Student: The target is a bacterial nuclear transport factor 2 family protein: MRREEVATFAAQWAAAWNRADVEAVLAHFHDDIVFTSPTALAVAGTATVHGKPALRAYWRAALAGIGTLHFTVDRVLWDPASRELAIIYVSRVDGRVRRMSENLRFGEDGLIIAAEVFHGVAGED

The starting binder is a nanobody, numbered sequentially along its chain: QLQLVESGGGLVQAGGSMRLSCAASRNTNSYLVGWHRQAPGKQRELVAKIFADIIIYADSVKGRFTISRDNTKNTVYLQMNSLKVEDTAVYYCAALNVMNGEEYWGQGTQVTVSS

The predicted pose of the binder on its target:
Amino acid sequence: MRREEVATFAAQWAAAWNRADVEAVLAHFHDDIVFTSPTALAVAGTATVHGKPALRAYWRAALAGIGTLHFTVDRVLWDPASRELAIIYVSRVDGRVRRMSENLRFGEDGLIIAAEVFHGVAGED
Amino acid sequence: QLQLVESGGGLVQAGGSMRLSCAASRNTNSYLVGWHRQAPGKQRELVAKIFADIIIYADSVKGRFTISRDNTKNTVYLQMNSLKVEDTAVYYCAALNVMNGEEYWGQGTQVTVSS
């Protein structure tokens, strides 16, 4: 929530994904989370996944069968007035590399109430 | 890298049936896997797609086509029944990695439905 805590959160977020620990990631999320991504649009015809149970199911399915996953945090951008965090990272999944941003908005209770994934430039493995 | 190979295409009479196979070089459980088709002079269109327990069909094939997945064989199938001349197309298998948006395509297999 303060600047030092934001950097620690980003590191913990990446570590949880690198362990495939969906519950550790979800622990920071409000029950009524609104999650948006381009792949959710492709999967379900709507870009938005609403609520923790649906998001859990989505992420568990997305991780099923992945051989390797590694996120490396590049940097964070934090706006304390709006309580918005952008985690800019490099995603390596089964040898495919892509620059990504996870944009998070925190409610007054410190839980994430909105999240959006942006898919950036693809790299070579 | 994920590789996709379609098979099962060929010539069939209208009203007949055919099954297409999309063999993947590894498990595709974390992928949105879909069948697309392109008829001569037409744009490529979605036919069916599968991700976990979510299955979506194009309106033009509902009730006639069935997509399924066999994880023990890393293969996604398209069962096509009650085939019509307008189903004639090259059919492509595609896979989208849900975690980072990487997309893979097969080479296509020709389906020709004769009257």

Where do they meet?

Tutor: The binder's CDR1 lies by the target's Ala64 loop, and CDR2 covers helical residues including target Val43 and Ala61. CDR3 reaches from target Trp17 and Thr39 to the strands bearing Val93, Arg96 and Arg98. All the complexes are modeled, so every binding outcome is a prediction, not a measurement.

Student: With that binder as the baseline, what about glutamate in place of Leu96 and arginine in place of Gly101?

Tutor: The pair is predicted to impair binding. Leu96 rests against target Thr39, while Gly101 grazes target Thr39, Arg98 and His119. Charged side chains may fit poorly here, but the mutant has no reliable pose to confirm that.

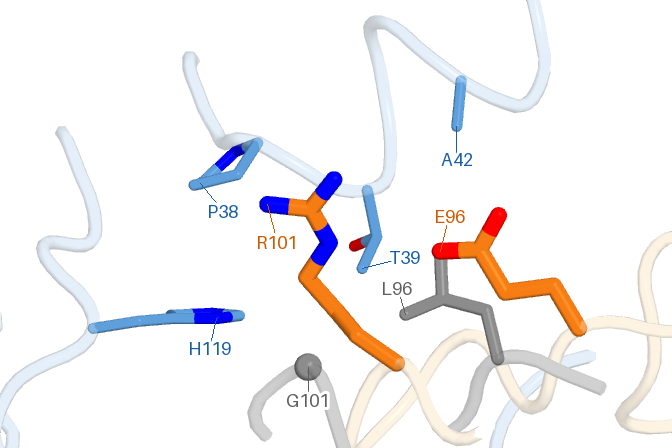
Glutamate in place of Leu96 and arginine in place of Gly101 near target Thr39 and His119, with old side chains gray, new ones orange and target residues blue. Throughout, dashed lines are the polar contacts of just the one model drawn; the text counts only contacts that most of the models share.

Student: And isoleucine in place of Ser30, with tyrosine in place of Asn100?

Tutor: That scores below the baseline. Ser30 hydrogen-bonds to the backbone of target Ala64, and Asn100 nestles against target Val93 and Met100. Both replacements are bulkier, so crowding is plausible, though their placement is uncertain.

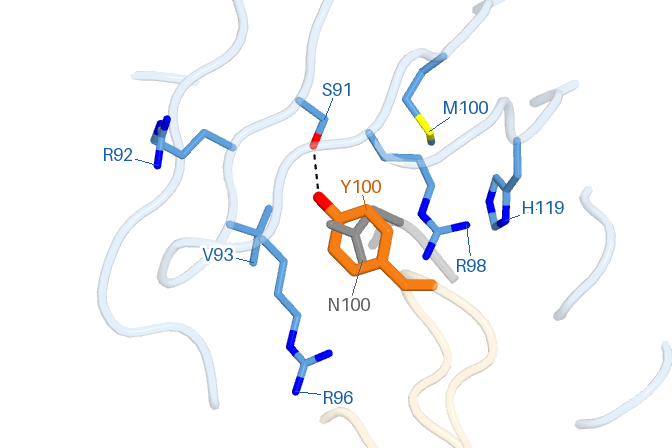
Tyrosine in place of Asn100, near target Val93, Arg98 and Met100.

Student: How about asparagine in place of Gly101 and glycine in place of Tyr104?

Tutor: These swaps are predicted to impair binding. They remove the ring that leans on target Arg96 and add a side chain near target Thr39. Either could be costly, and the model cannot place the mutant with confidence.

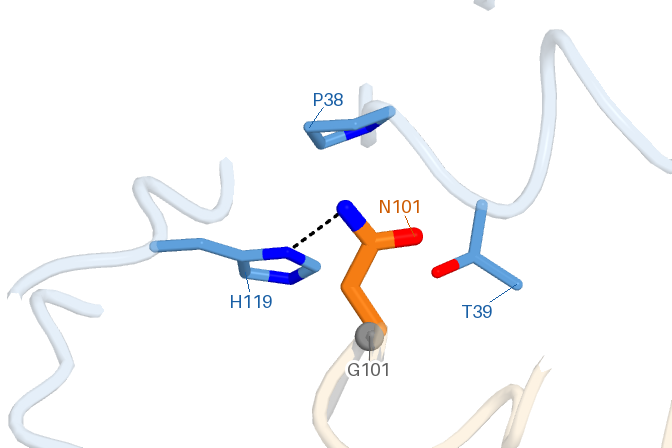
Asparagine in place of Gly101, near target Pro38, Thr39 and His119.

Student: What of phenylalanine in place of Leu96 and valine in place of Asn100?

Tutor: The mutant scores below the baseline, with no dependable pose. Phenylalanine puts a rigid ring where leucine meets target Thr39, and valine replaces a polar amide beside target Val93. Hydrophobic character alone seems insufficient.

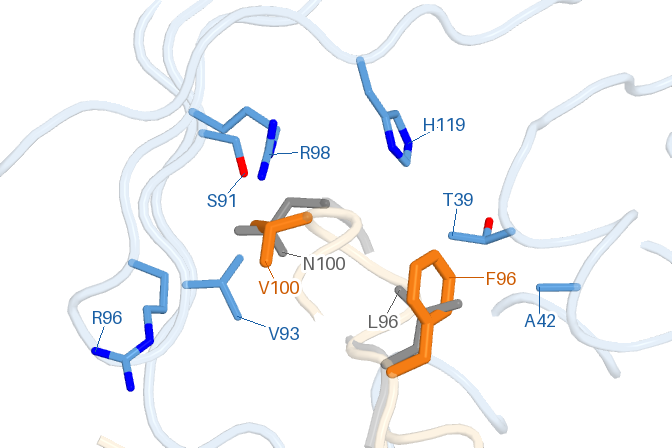
Phenylalanine in place of Leu96 and valine in place of Asn100, near target Thr39 and Val93.

Student: Suppose we have tyrosine in place of Asn27, tryptophan in place of Ser30 and valine in place of Leu32?

Tutor: Together they are predicted to impair binding. Asn27 only brushes target Gly65, Ser30 hugs that same loop, and Leu32 covers target Ala42 and Val43. The new contacts are unresolved, but tryptophan may be too large, or valine too short.

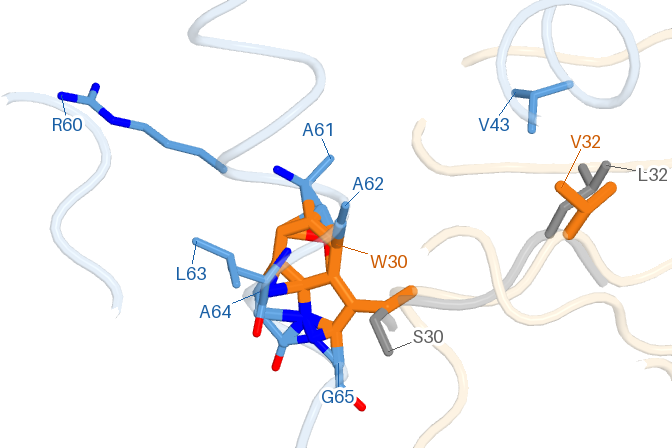
Tryptophan in place of Ser30 and valine in place of Leu32, near target Val43 and Ala64.

Student: Take tryptophan in place of Ser30, tyrosine in place of Asn100 and aspartate in place of Tyr104.

Tutor: This also scores below the baseline. Large rings replace compact residues beside target Ala64 and Val93, and the ring against target Arg96 disappears. Aspartate could in principle pair with that arginine, but no trustworthy pose supports it.

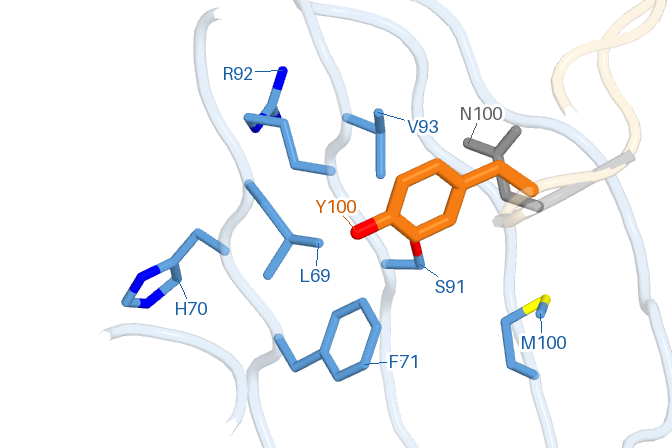
Tyrosine in place of Asn100, overlaid on the baseline pose near target Phe71, Ser91 and Val93.

Student: What happens with aspartate in place of Ser30 and tyrosine in place of Gly101?

Tutor: Predicted binding is impaired, and the arrangement is uncertain. Serine can donate a hydrogen bond to the target backbone at Ala64, which charged aspartate's side chain cannot. Tyrosine may also need more room than glycine leaves near target His119.

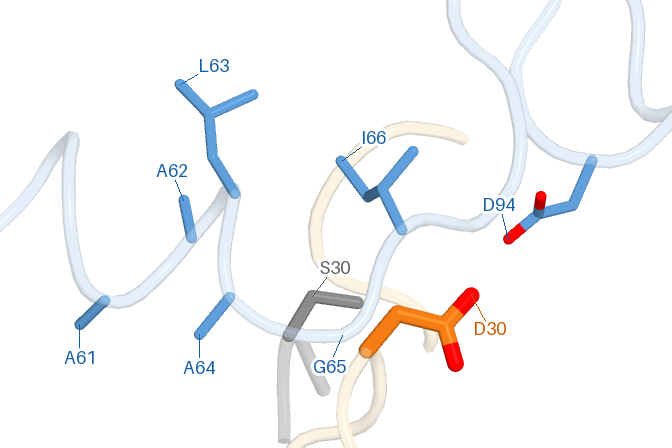
Aspartate in place of Ser30, near target Ala62, Ala64 and Ile66.

Student: And leucine in place of Asn29, with alanine in place of Glu102?

Tutor: This mutant scores far above the baseline and replaces it. Leu29 keeps asparagine's contact with target Ala64, perhaps suiting its methyl group better. Ala102 still touches target Arg96 but gives up the salt bridges to target Arg96 and Arg98, so those appear dispensable. Binder Ser30 also gains hydrogen bonds to the target backbone at Ala62 and Gly65. Neither swap can be credited alone.

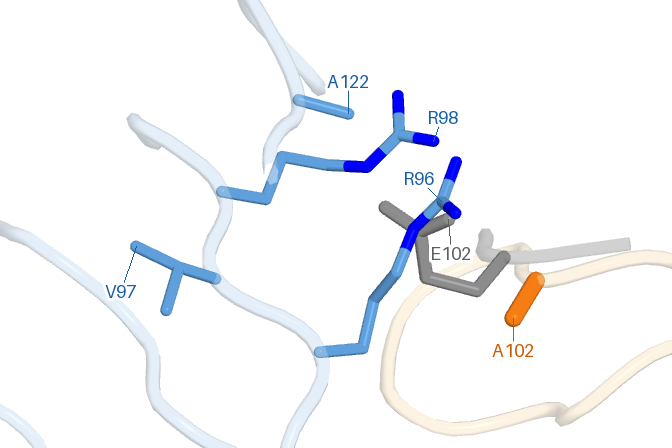
Alanine in place of Glu102, near target Arg96 and Arg98.

Student: From there, what about phenylalanine in place of Met99, glutamine in place of Gly101 and glutamate in place of Ala102?

Tutor: They are predicted to impair binding severely. Met99 sits among target Trp17, Ala62, Leu63 and Ile66, a hydrophobic pocket that may suit a flexible chain better than a ring. No reliable pose emerges, and losing Gly101 or restoring Glu102 could also contribute.

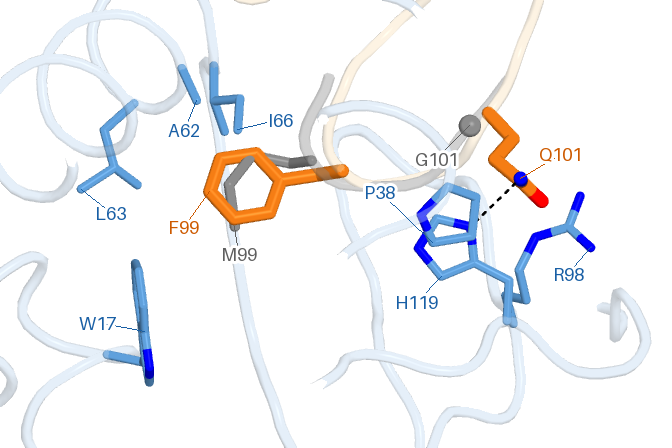
Phenylalanine in place of Met99 and glutamine in place of Gly101, near target Trp17, Leu63 and His119.

Student: Consider lysine in place of Leu32, glycine in place of Lys49 and lysine in place of Val98.

Tutor: That scores far below the baseline, and the binder shifts. Lys32 meets target Ala44 instead of Ala42 and Val43, and Gly49 loses the hydrogen bond to target Ala42. Val98's backbone bond to target Thr39 and its packing against target Tyr58 and Ala62 vanish, leaving Lys98 skimming Ala42. This largely nonpolar patch probably accommodates the new charges poorly.

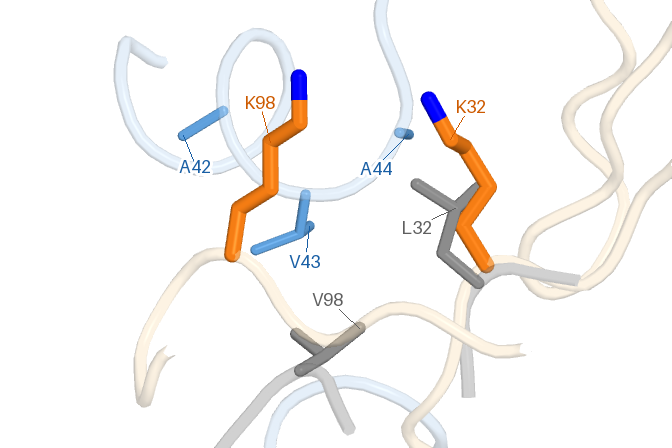
Lysine in place of both Leu32 and Val98 near target Ala42, Val43 and Ala44, with the old binder overlaid on the new pose.

Student: How about valine in place of Thr28, glycine in place of Asp53 and serine in place of Ile56?

Tutor: The combination is predicted to impair binding. Binder positions 28 and 53 make no lasting target contact before or after, while serine loses isoleucine's hold on target Ala44. That loss may matter, though CDR1's hydrogen bonds also rearrange.

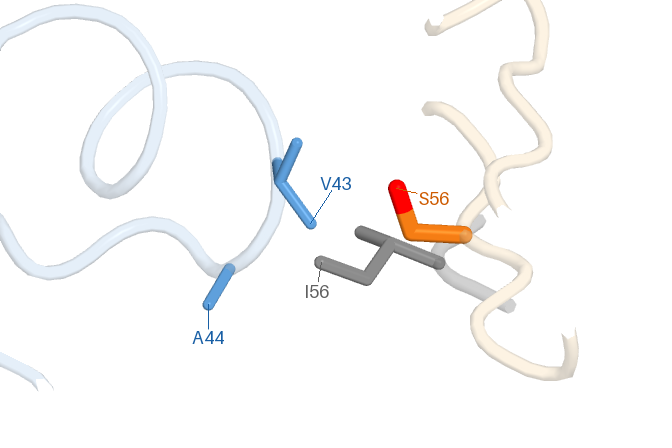
Serine in place of Ile56, near target Val43 and Ala44.

Student: What of isoleucine in place of Ser30, methionine in place of Lys49 and histidine in place of Val98?

Tutor: The mutant scores far below the baseline and cannot be placed reliably. Neither isoleucine nor methionine can reproduce the side-chain hydrogen bonds to the target backbone around Ala64 and at Ala42. Histidine may also fit poorly where valine meets target Tyr58.

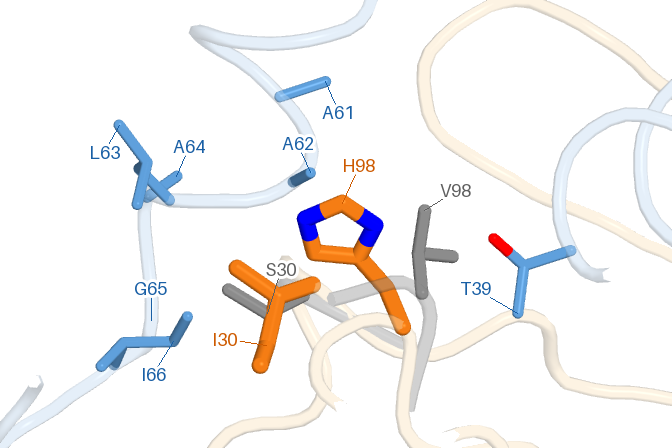
Isoleucine in place of Ser30 and histidine in place of Val98, overlaid on the baseline pose near target Thr39, Ala62 and Ala64.

Student: And proline in place of Asn97, with glutamate in place of Met99?

Tutor: A large impairment of binding is predicted, with no clear pose. Asn97 only grazes target Thr39 and Val93, but proline could distort CDR3. Glutamate would bring a charge into methionine's pocket by target Trp17, which is probably costly.

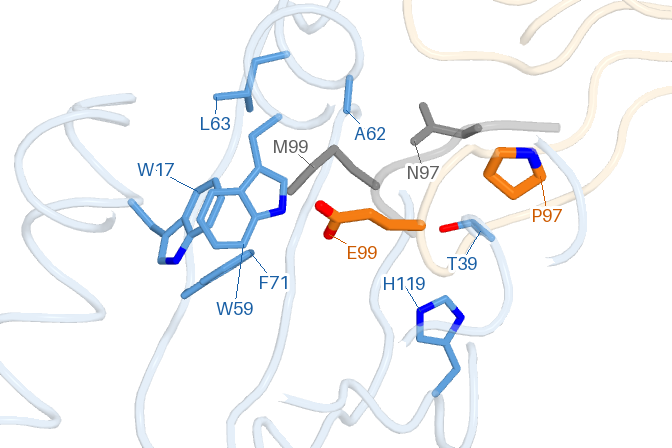
Proline in place of Asn97 and glutamate in place of Met99, overlaid on the baseline pose near target Trp17, Thr39 and Leu63.

Student: Suppose we have serine in place of Ile54, glutamate in place of Ile56 and leucine in place of Asn97?

Tutor: These are predicted to improve binding, and all three enter the baseline. Leu97 settles against target Val93, which asparagine hardly reaches, and binder Met99 gains contact with target Leu69. Position 54 stays marginal by target Val43, while Glu56 loosens the contact with target Ala44. Better hydrophobic packing in CDR3 is a likely explanation, although no mutant isolates it.

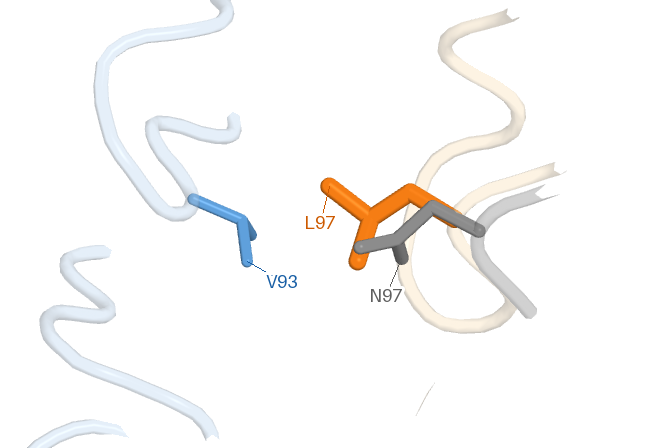
Leucine in place of Asn97, beside target Val93.

Student: What about isoleucine in place of Phe51, aspartate in place of Glu56 and arginine in place of Tyr104?

Tutor: That scores far below the new baseline, and its contacts are uncertain. Glu56 is peripheral, but Phe51 spans target Val43, Ala61 and Ala62, and Tyr104 now both touches and hydrogen-bonds to target Arg96. Isoleucine may cover less surface, and the new arginine could repel the target's.

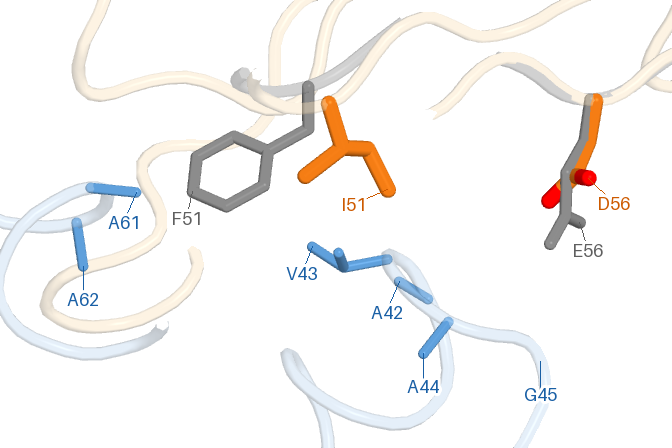
Isoleucine in place of Phe51 and aspartate in place of Glu56, overlaid on the baseline pose near target Val43, Ala44 and Ala61.

Student: How do serine in place of Leu29 and tyrosine in place of Leu97 fare?

Tutor: They are predicted to impair binding greatly. Ser29 loses leucine's close fit with target Ala64. Tyr97 keeps target Val93 and adds Ile66 and a hydrogen bond to Ala62's backbone, but binder Phe51 loses target Ala62 and binder Met99 loses target Leu69. The ring may gain its contacts at its neighbors' expense.

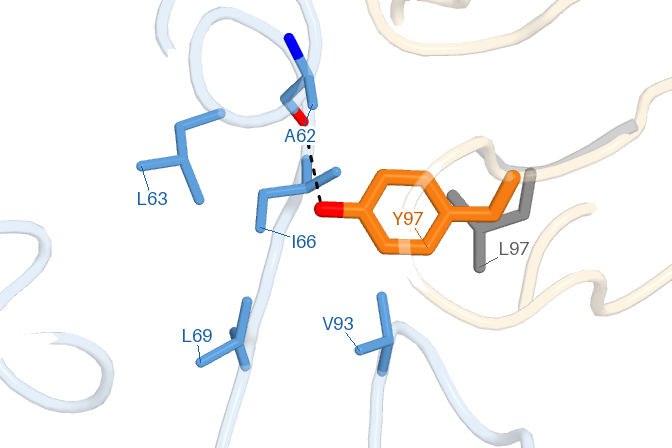
Tyrosine in place of Leu97, near target Ala62, Ile66 and Val93.

Student: And isoleucine in place of Leu32, with tryptophan in place of Leu97?

Tutor: This pair scores far below the baseline, without a dependable pose. Tryptophan may overfill leucine's space beside target Val93, while isoleucine's different branching could disturb the fit against target Ala42 and Val43.

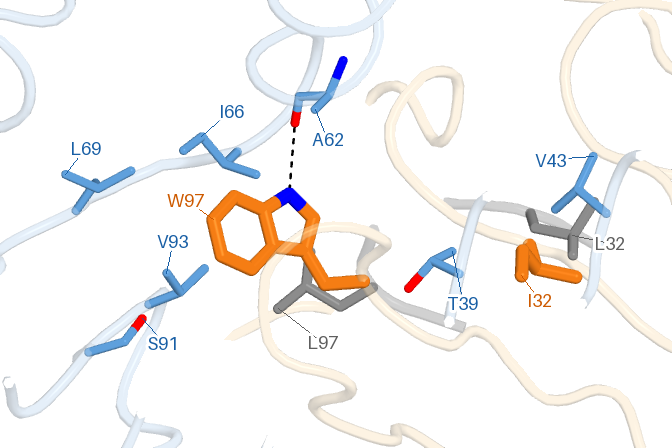
Isoleucine in place of Leu32 and tryptophan in place of Leu97, near target Val43, Ile66 and Val93.

Student: What happens with glycine in place of Ser30 and isoleucine in place of Glu56?

Tutor: Binding is predicted to improve, so this becomes the baseline. Gly30 gives up serine's contact with target Ile66 but keeps the backbone-to-backbone hydrogen bond with target Ala64, suggesting that the hydroxyl is unnecessary. Ile56 restores the packing against target Ala44 that glutamate scarcely provides. Either swap, or both, could account for the gain.

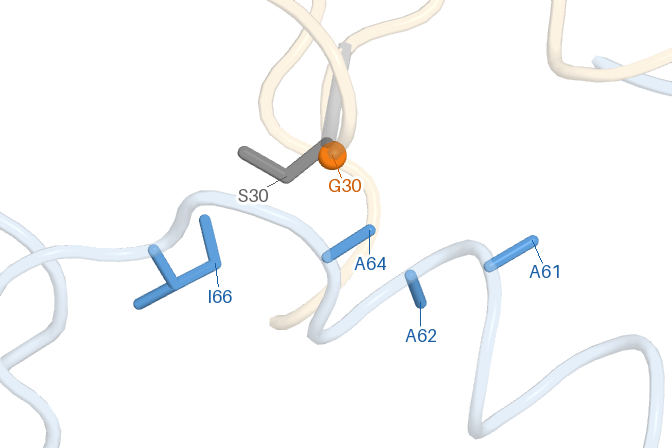
Glycine in place of Ser30, near target Ala64 and Ile66.

Student: Consider histidine in place of Gly30, tyrosine in place of Asn100 and tryptophan in place of Tyr104.

Tutor: The mutant scores far below the baseline. Gly30 lies against the target backbone at Ala64, Asn100 hydrogen-bonds to target Ser91 and the backbone of Arg96, and Tyr104 also engages that arginine. Larger rings may disrupt this close fit, though the new geometry is unresolved.

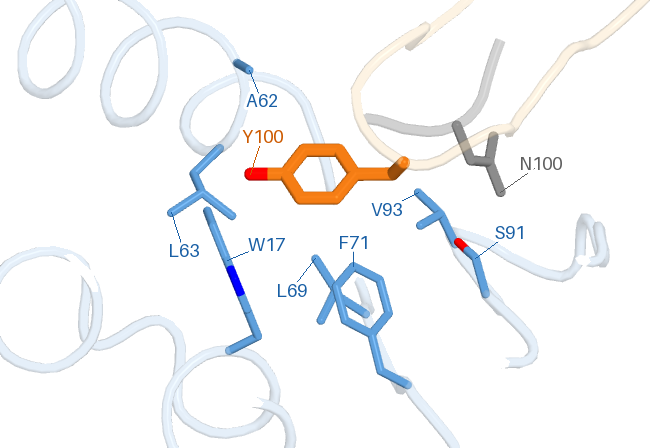
Tyrosine in place of Asn100, near target Phe71, Ser91 and Val93.

Student: Which design ranks highest overall?

Tutor: The one carrying Leu29, Gly30, Ser54, Leu97 and Ala102, with Ile56 restored. Its predicted binding is far above the start's, and its interface is modeled with confidence: QLQLVESGGGLVQAGGSMRLSCAASRNTLGYLVGWHRQAPGKQRELVAKIFADSIIYADSVKGRFTISRDNTKNTVYLQMNSLKVEDTAVYYCAALLVMNGAEYWGQGTQVTVSS

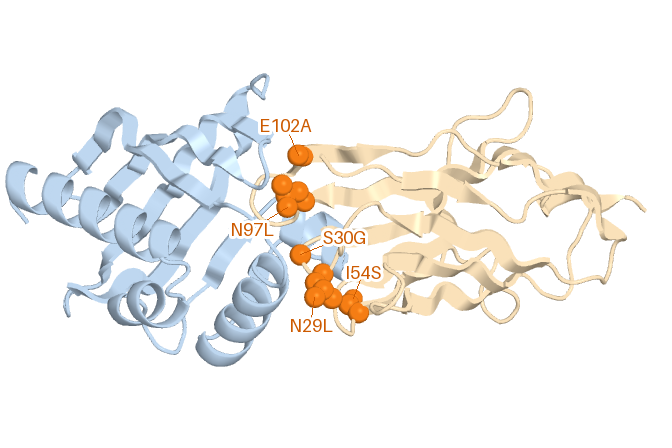
The whole final complex, with the target pale blue, the binder pale orange and side chains that differ from the start as orange spheres.

Student: So what does this target want from a binder?

Tutor: The predictions favor nonpolar side chains of fitting size. In CDR3, that means Leu96 on target Thr39, Leu97 on target Val93, Val98 by target Tyr58 and flexible Met99 in the pocket at target Trp17. Binder Leu32, Phe51 and Ile56 cover the target's Ala42 to Ala44 stretch, though position 56 can tolerate glutamate, and binder Leu29 meets target Ala64.

Around that packing, they favor close hydrogen bonding: a tiny residue at binder position 30 against the target loop, Lys49 reaching the backbone of target Ala42, compact Asn100 by target Ser91, and Tyr104 on target Arg96. Glycine is preferred at binder position 101, and alanine serves at 102 without salt bridges.

They disfavor bulk at binder positions 30, 100 and 101, aromatic rings at 97, and charges at 32, 96, 98 and 99. Because every mutant combines swaps, each of these preferences remains an inference.